Target, a RimJ/RimL family N-acetyltransferase from Burkholderiales: MQADLHTPRLRLRPPRTSDAAAAYDGWARDTHVLRYLGLRPHADAHQTRVQLGWEESRWHKRSAWTWLLLTDEPASPARSIGLVSLTPQRLDGPAHHLRLGYLLARDRWGQGLMSEALAAVLEQAWRLHPGLWRIDAVCDVDNLASARLLERQGFEREGLMRRHSLHPNISDQPRDVWLYAAVRPTPG

Starting binder, a nanobody: QLQLVESGGGLVQPGGSLRLSCEASGFTFDIGMMAWYRQAPGKQRELVAFIFDKDYPIYADSVKGRFTISRDNAKNTVYLQMNSLRPEDTAIYYCAKAEETEWFLYFSYWGKGTPVTVSS

A model of the two together, with the target as the first chain:
Amino acid sequence: MQADLHTPRLRLRPPRTSDAAAAYDGWARDTHVLRYLGLRPHADAHQTRVQLGWEESRWHKRSAWTWLLLTDEPASPARSIGLVSLTPQRLDGPAHHLRLGYLLARDRWGQGLMSEALAAVLEQAWRLHPGLWRIDAVCDVDNLASARLLERQGFEREGLMRRHSLHPNISDQPRDVWLYAAVRPTPG
Amino acid sequence: QLQLVESGGGLVQPGGSLRLSCEASGFTFDIGMMAWYRQAPGKQRELVAFIFDKDYPIYADSVKGRFTISRDNAKNTVYLQMNSLRPEDTAIYYCAKAEETEWFLYFSYWGKGTPVTVSS
């Protein structure tokens, strides 16, 4: 996986524990950002620091790849606005199948920023990993924005997984999710 | 089943020291990533210290420089050395084991806690 990615409006890189204050303030404490995700809002920046340190350690272990999304604005410091993750679905050997996850700060929704970030992440994943055949994602059946985003990125809906995911910011009961997948566009 | 048992709490004067221990037992072969949390009466439980697989620690700002988390993997034990104790450190201290998901850490195993009282 390529660690450092640039897009017209974003820089993507591995998270560091020093990113915790900005990530906490920007998205990790925001219940609206986390509504359709499996974690509760962080109570303080130390929880965020632990999470980002773990994400950084996974880069070193090559066990999963999370990019921190940073704004690239000349007039202000880079601001953490989200994450994109690719996680192997098998622990043994080279991964042919990765699971996509992502989140974006609420004030940055509706600007095409996640589409821009995903395009960069997915392009290098397909190009650099010839043994990668499948990238998939799950999205809560009520998360219409995420479903549209995946469809724009060329993911196809493969089915309904009933009671599959825990989304604690909505319900104590497991949630139904759509399974979306992108398969390798050209054998390489 | 994994169990976490804290010990070493007690009554101590301001400026004093305590060493907390947390022994993990069960069918796990690796204690992995561990944390100390504390909860004062009427307050939410808060992170005190966390230690990663490679013995890299993270501390809450309120305890940084005074507390040290460490691990002995041979004994399946994590420690919290607490120095320069203050009345505001009075709480029940909990040991917790982090579990990984695809996307985040969560704490699925908690000890029953060991009380620490710092009285002036």

The site combined a helical face of the target, running from His46 to Lys61, with strand residues Leu83, Ser85, Thr87 and Gly101 to Leu103, and loop residues including Leu37, Leu39 and Gln89. The binder's CDR2 and nearby framework lay along the helix, while CDR3 also reached the strands and loops. Numbering is sequential along each chain and follows no antibody scheme.

Every structure and effect on binding described here came from computation, not experiment. Each mutant was made from, and compared with, the best binder so far, called the parent sequence.

## Mutant 1: Asp53Asn, Glu100Tyr, Glu102Tyr

Three acidic binder residues were replaced together. Asp53 had formed a salt bridge with target Lys61, Glu100 had hydrogen-bonded to target Trp54, and Glu102 to target Arg58, Thr87 and Gln89. With Asp53Asn, Glu100Tyr and Glu102Tyr, predicted binding went down sharply. No reliable pose emerged. Lost charge or added bulk may have been responsible, but no single change could be blamed.

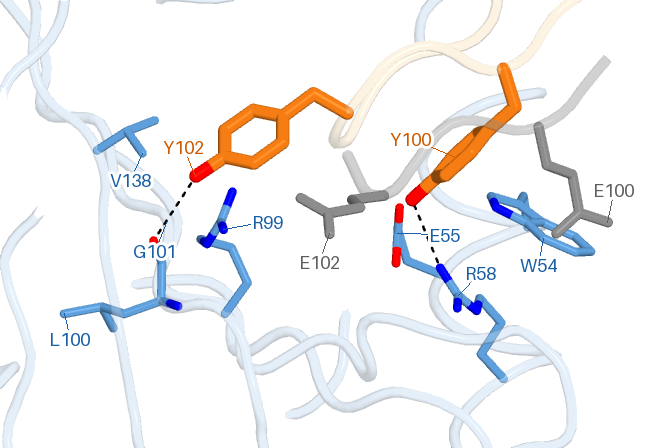
Glu100Tyr and Glu102Tyr near target Trp54, Glu55, Arg58 and Arg99, with old side chains gray, new ones orange and target residues blue. The close-ups each come from a single predicted structure, whose polar contacts are dashed; the discussion ignores those that don't recur across predictions.

## Mutant 2: Trp103Val

Binder Trp103 had lain across target Ser85, Thr87 and Arg99 to Gly101, its backbone hydrogen-bonded to Gln51. Once the binder acquired Trp103Val, the modelled complex was far less stable. The binder could not be placed with confidence, suggesting that a small, branched side chain was a poor substitute for the broad ring.

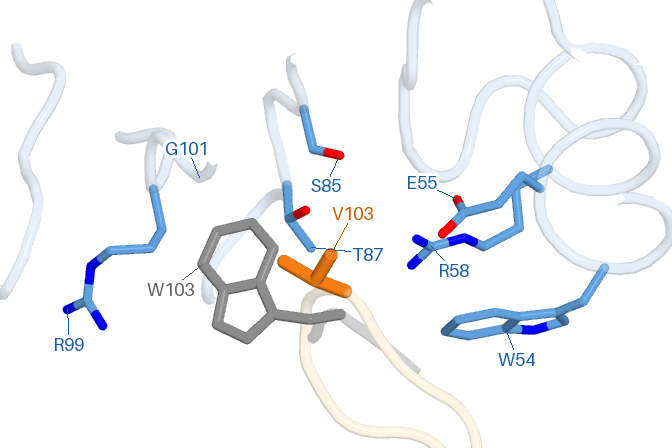
Trp103Val beside target Ser85, Thr87, Arg99 and Gly101.

## Mutant 3: Phe52Ile

Binder Phe52 had rested on Val50, Gly53 and Trp54 of the target helix. Predicted binding after Phe52Ile: improved. Ile52 touched target Trp54 and Ser57, while binder Tyr56, Ile58 and Leu105 gained contacts with target Ser57, Gly53 and Val50, respectively. The smaller side chain may have let these residues settle against the helix. This mutant became the parent sequence.

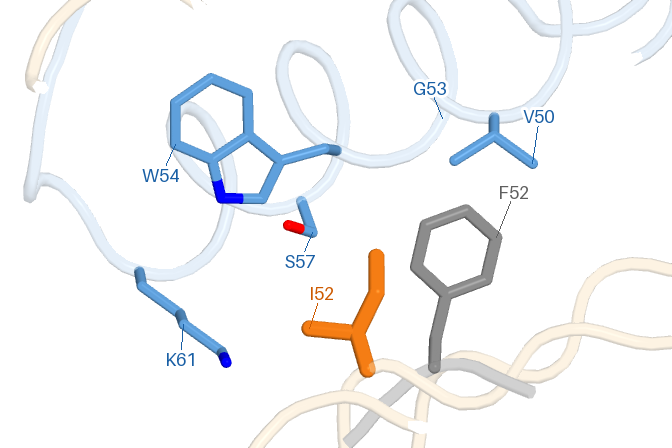
Phe52Ile facing target Val50, Gly53, Trp54 and Ser57.

## Mutant 4: Met33Asp, Ile52Thr, Trp103Phe

Binder Met33 had touched target Trp54, Ile52 had touched Trp54 and Ser57, and Trp103 had covered the strands. The binder was modified through Met33Asp, Ile52Thr and Trp103Phe, and its predicted affinity fell.

Asp33 hydrogen-bonded to target Trp54, Thr52 kept only Ser57, and Phe103 met target Leu83, Ser85, Gly101 and Tyr102. Binder Glu102 lost its contacts with target Thr87 and Gln89. Putting a charge against the largely nonpolar Trp54 may have been costly, though that change was not tested alone.

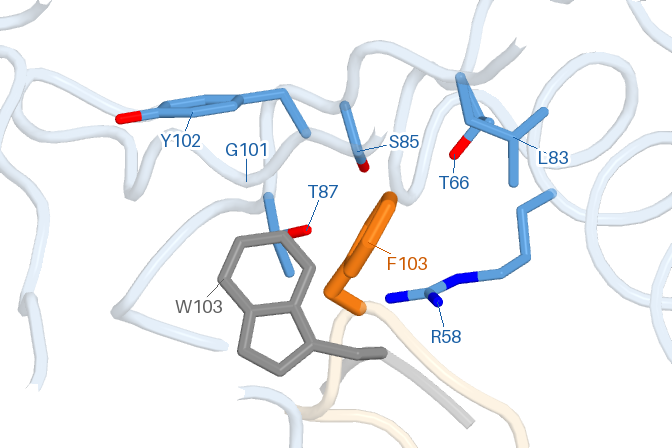
Trp103Phe among target Leu83, Ser85, Thr87, Gly101 and Tyr102.

## Mutant 5: Glu102Gly, Trp103Phe, Phe104Leu

Binder Glu102 had contacted target Arg58, Thr87, Gln89 and Arg99. Beside it, Trp103 had lain on the strands and Phe104 on target Gly38 and Leu39. With Glu102Gly, Trp103Phe and Phe104Leu, predicted binding stayed about where it was.

Gly102 only grazed target Trp54. Phe103 covered target Leu83, Ser85 and Gly101 to Leu103, and Leu104 reached target Leu37, Leu39, Gln51 and Leu103. New hydrophobic packing may have offset the loss of the glutamate. The parent sequence was kept.

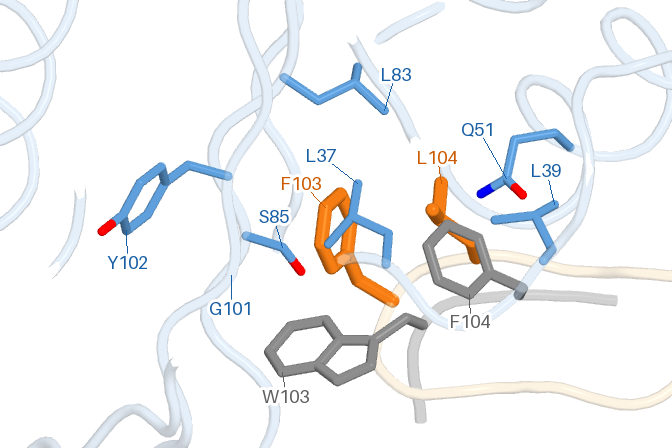
Trp103Phe and Phe104Leu with target Leu37, Leu39, Leu83 and Tyr102.

## Mutant 6: Ile52Thr, Trp103Phe, Phe104Leu

Binder Ile52 had sat against target Trp54 and Ser57, Trp103 against the strands, and Phe104 against target Gly38 and Leu39. With Ile52Thr, Trp103Phe and Phe104Leu in place, the complex was predicted to be more stable, and all three were carried forward.

Thr52 made only light contact. Phe103 packed as in mutant 5, Leu104 joined target Leu37, Leu39 and Leu103, and binder Glu100 gained a salt bridge to target Arg58. The Phe103 and Leu104 pair plausibly suited this leucine-rich patch, but the advantage over mutant 5 could have come from Thr52, from keeping Glu102, or from both.

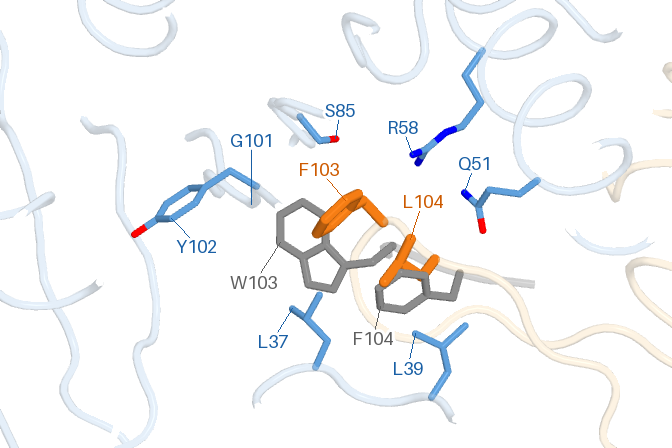
Trp103Phe and Phe104Leu near target Leu37, Leu39, Ser85 and Tyr102.

## Mutant 7: Phe103Met

Binder Phe103 had spanned target Leu83, Ser85 and Gly101 to Leu103. Computed binding after Phe103Met: greatly reduced. Methionine kept the backbone hydrogen bond to target Gln51 but no longer touched target Leu83 or Leu103. A flexible chain apparently could not cover the strands as the flat ring had.

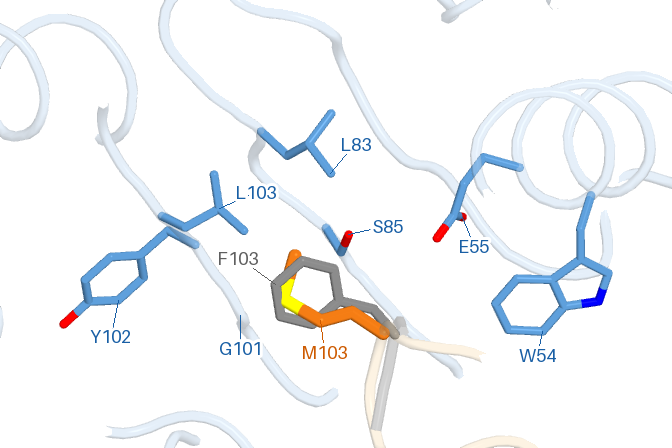
Phe103Met beside target Leu83, Ser85, Tyr102 and Leu103.

## Mutant 8: Tyr56Ser

Binder Tyr56, in CDR2, had leaned on target Ser57. The binder was altered through Tyr56Ser, and its expected affinity fell steeply. Ser56 made no lasting contact. Despite some gains elsewhere, binder Glu100 stopped packing against target Trp54, and Phe103 lost its backbone bond to target Gln51. The tyrosine may therefore have steadied the interface well beyond its own contact.

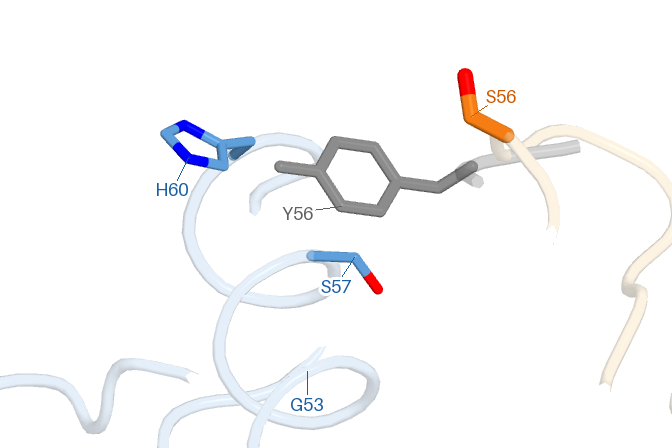
Tyr56Ser opposite target Gly53, Ser57 and His60.

## Mutant 9: Phe103Gly

Phe103Gly removed the binder ring that had covered target Leu83, Ser85 and Gly101 to Leu103. Predicted binding went down. Only the backbone bond to target Gln51 remained at this position, and binder Glu100 lost its salt bridge to target Arg58. Lost packing was the likely cost, although the contacts did not explain why glycine fared less badly than methionine.

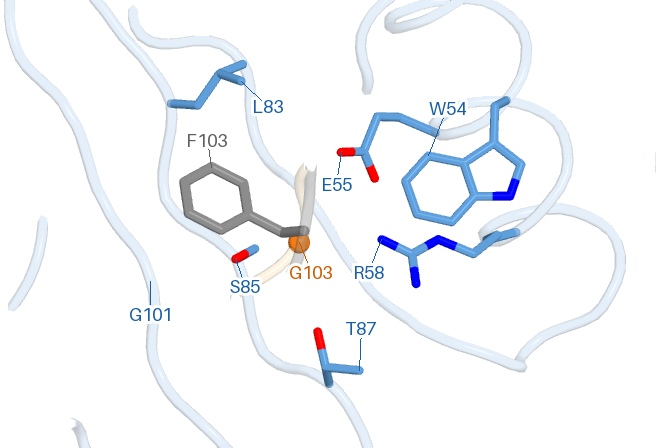
Phe103Gly near target Arg58, Leu83, Ser85 and Gly101.

## Mutant 10: Phe103Leu

Phe103Leu put a branched aliphatic side chain where the binder's ring had met the target strands. With this change, the modelled complex was much less stable, and no dependable pose was found. Taken with valine, methionine and glycine, this suggested that aromatic shape mattered more here than hydrophobicity or size alone.

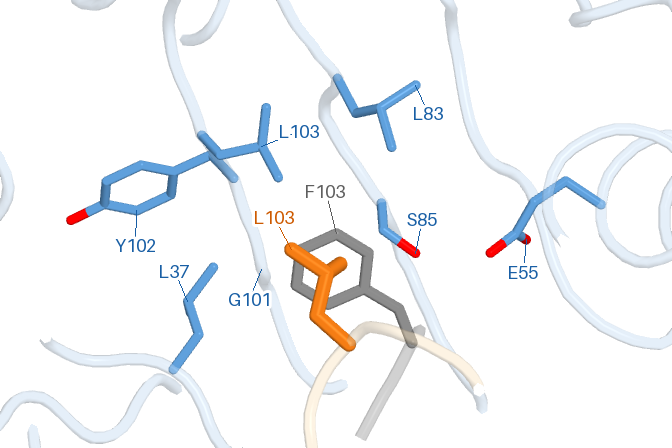
Phe103Leu among target Leu83, Ser85, Tyr102 and Leu103.

## Mutant 11: Leu104Ile

Binder Leu104 had nestled among target Leu37, Leu39 and Leu103. Predicted binding after Leu104Ile: sharply reduced. Ile104 kept the two loop leucines but lost target Leu103, and binder Thr101 left target Gly38. A salt bridge formed between binder Glu102 and target Arg99 without making up the difference. Isoleucine branches closer to the backbone, which probably limited its reach toward the strand.

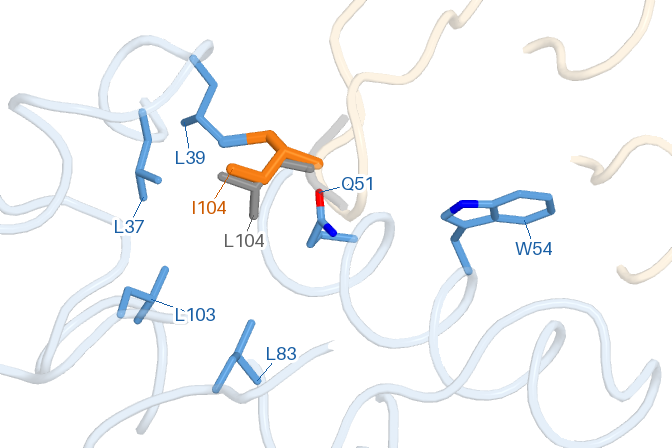
Leu104Ile with target Leu37, Leu39 and Leu103.

## Mutant 12: Ala98Pro

Binder Ala98, near the start of CDR3, had made no consistent target contact. The binder was modified through Ala98Pro, and its predicted affinity rose.

Pro98 lay against target Trp54, and the pose shifted. Binder Phe50 also reached Trp54, while Met33 and Asp53 gained contacts with target Ser57. Some contacts were lost, including that of binder Tyr56 with Ser57. Proline may have helped by offering a nonpolar ring to the tryptophan and by stiffening the loop. This mutant became the parent sequence.

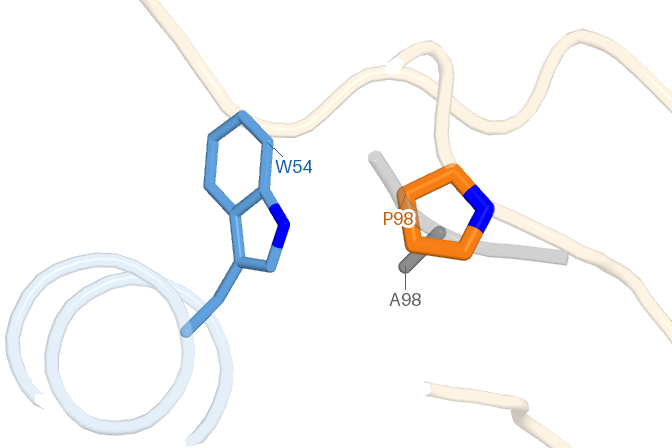
Ala98Pro beside target Trp54, with the old binder laid onto the new pose.

## Mutant 13: Ile58Phe

Binder Ile58 had packed against target Arg49 and Val50. With Ile58Phe, computed binding went down a long way. Phe58 kept both contacts and added target His46, but binder Leu47 lost its packing against His46 and Val50, and binder Phe50 left target Trp54. The larger ring seemed to crowd its neighbours off the helix.

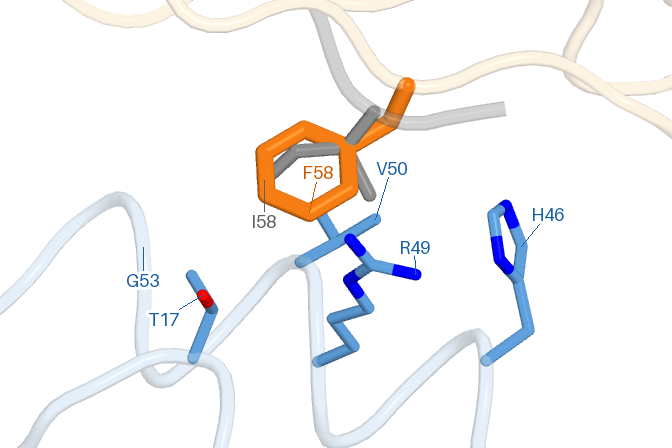
Ile58Phe facing target His46, Arg49 and Val50.

## Mutant 14: Lys54Val, Glu99Pro, Leu104Ile

Binder Lys54 had touched target His60, Glu99 had brushed target Trp54, and Leu104 had met the target's leucine cluster. Once the binder acquired Lys54Val, Glu99Pro and Leu104Ile, the complex was predicted to be far less stable. There was no trustworthy pose to inspect. Leu104Ile was a suspect, having fared poorly alone in the previous parent sequence, but either other change could have contributed.

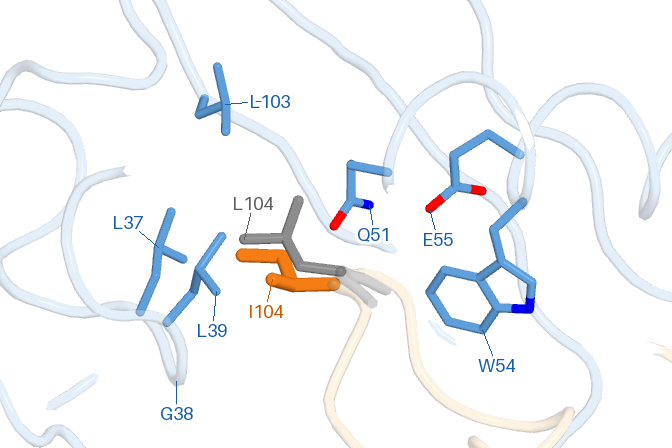
Leu104Ile near target Leu37, Gly38, Leu39 and Leu103.

## Mutant 15: Tyr59Ser

Binder Tyr59 had made backbone hydrogen bonds with target His46 and Arg49. Expected binding after Tyr59Ser: essentially unchanged. Ser59 only skimmed those residues, suggesting that neither the ring nor close contact at this position was essential. The change was not carried forward.

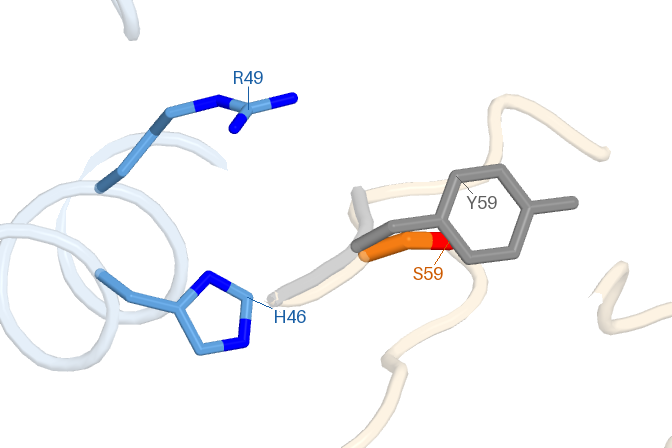
Tyr59Ser beside target His46 and Arg49.

## Mutant 16: Glu99Arg

Binder Glu99 had made only glancing contact with target Trp54. Its charge was reversed through Glu99Arg, and predicted affinity held roughly steady. Arg99 was just as peripheral, which probably explained the tolerance. Binder Glu100 gained a salt bridge to target Lys61, while Phe103 and Leu104 lost target Leu83 and Leu37, respectively. The parent sequence was kept.

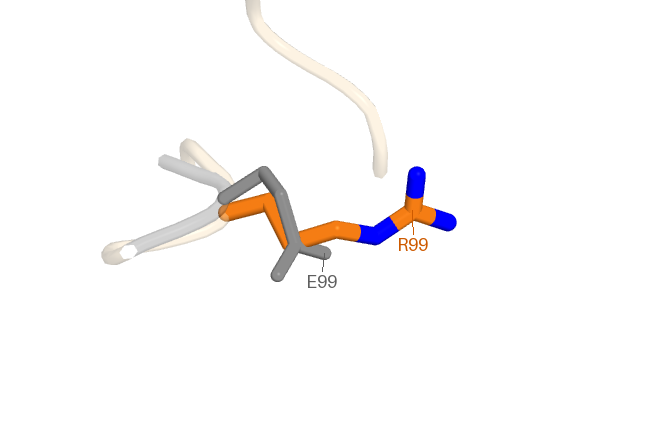
Glu99Arg, with no target residue close enough to be drawn.

## The best design and what the predictions favored

The best design was mutant 12: QLQLVESGGGLVQPGGSLRLSCEASGFTFDIGMMAWYRQAPGKQRELVAFITDKDYPIYADSVKGRFTISRDNAKNTVYLQMNSLRPEDTAIYYCAKPEETEFLLYFSYWGKGTPVTVSS

It differed from the start by Phe52Thr, Ala98Pro, Trp103Phe and Phe104Leu. Its predicted binding was far better than the starting binder's, and its interface was modelled with confidence.

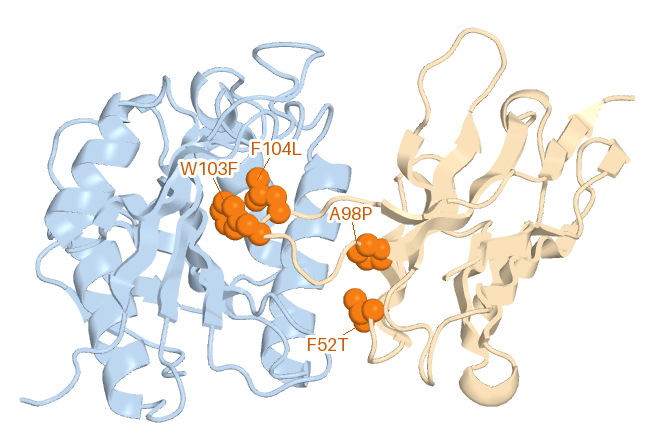
The whole final complex, with the target pale blue, the binder pale orange and side chains that differ from the start as orange spheres.

On the target's strands and loops, the predictions favored an aromatic residue at binder position 103 followed by leucine at 104. Phe103 covered target Leu83, Ser85 and Gly101 to Leu103, while Leu104 bridged target Leu37, Leu39 and Leu103. Shape appeared to matter closely, since every nonaromatic residue tried at 103 did worse, as did isoleucine at 104.

Along the helix, they favored nonpolar packing around target Val50 and Trp54, supplied by binder Pro98 together with Met33, Leu47, Phe50, Ile58 and Leu105. Binder position 52 did well with a side chain smaller than phenylalanine, and 58 preferred isoleucine to that ring. Tyrosine was strongly preferred to serine at 56, though this was tested only before the pose shifted. Positions 59 and 99 each tolerated the one substitution tried alone there.

The predictions also argued against the combinations that introduced Asp33 or removed the binder's acids at 53, 100 and 102, which lay near target Lys61 and Arg58, although those changes were never isolated. The clearest things to avoid were losing the ring at binder position 103 or 56, branching near the backbone at 104, and adding bulk at 58.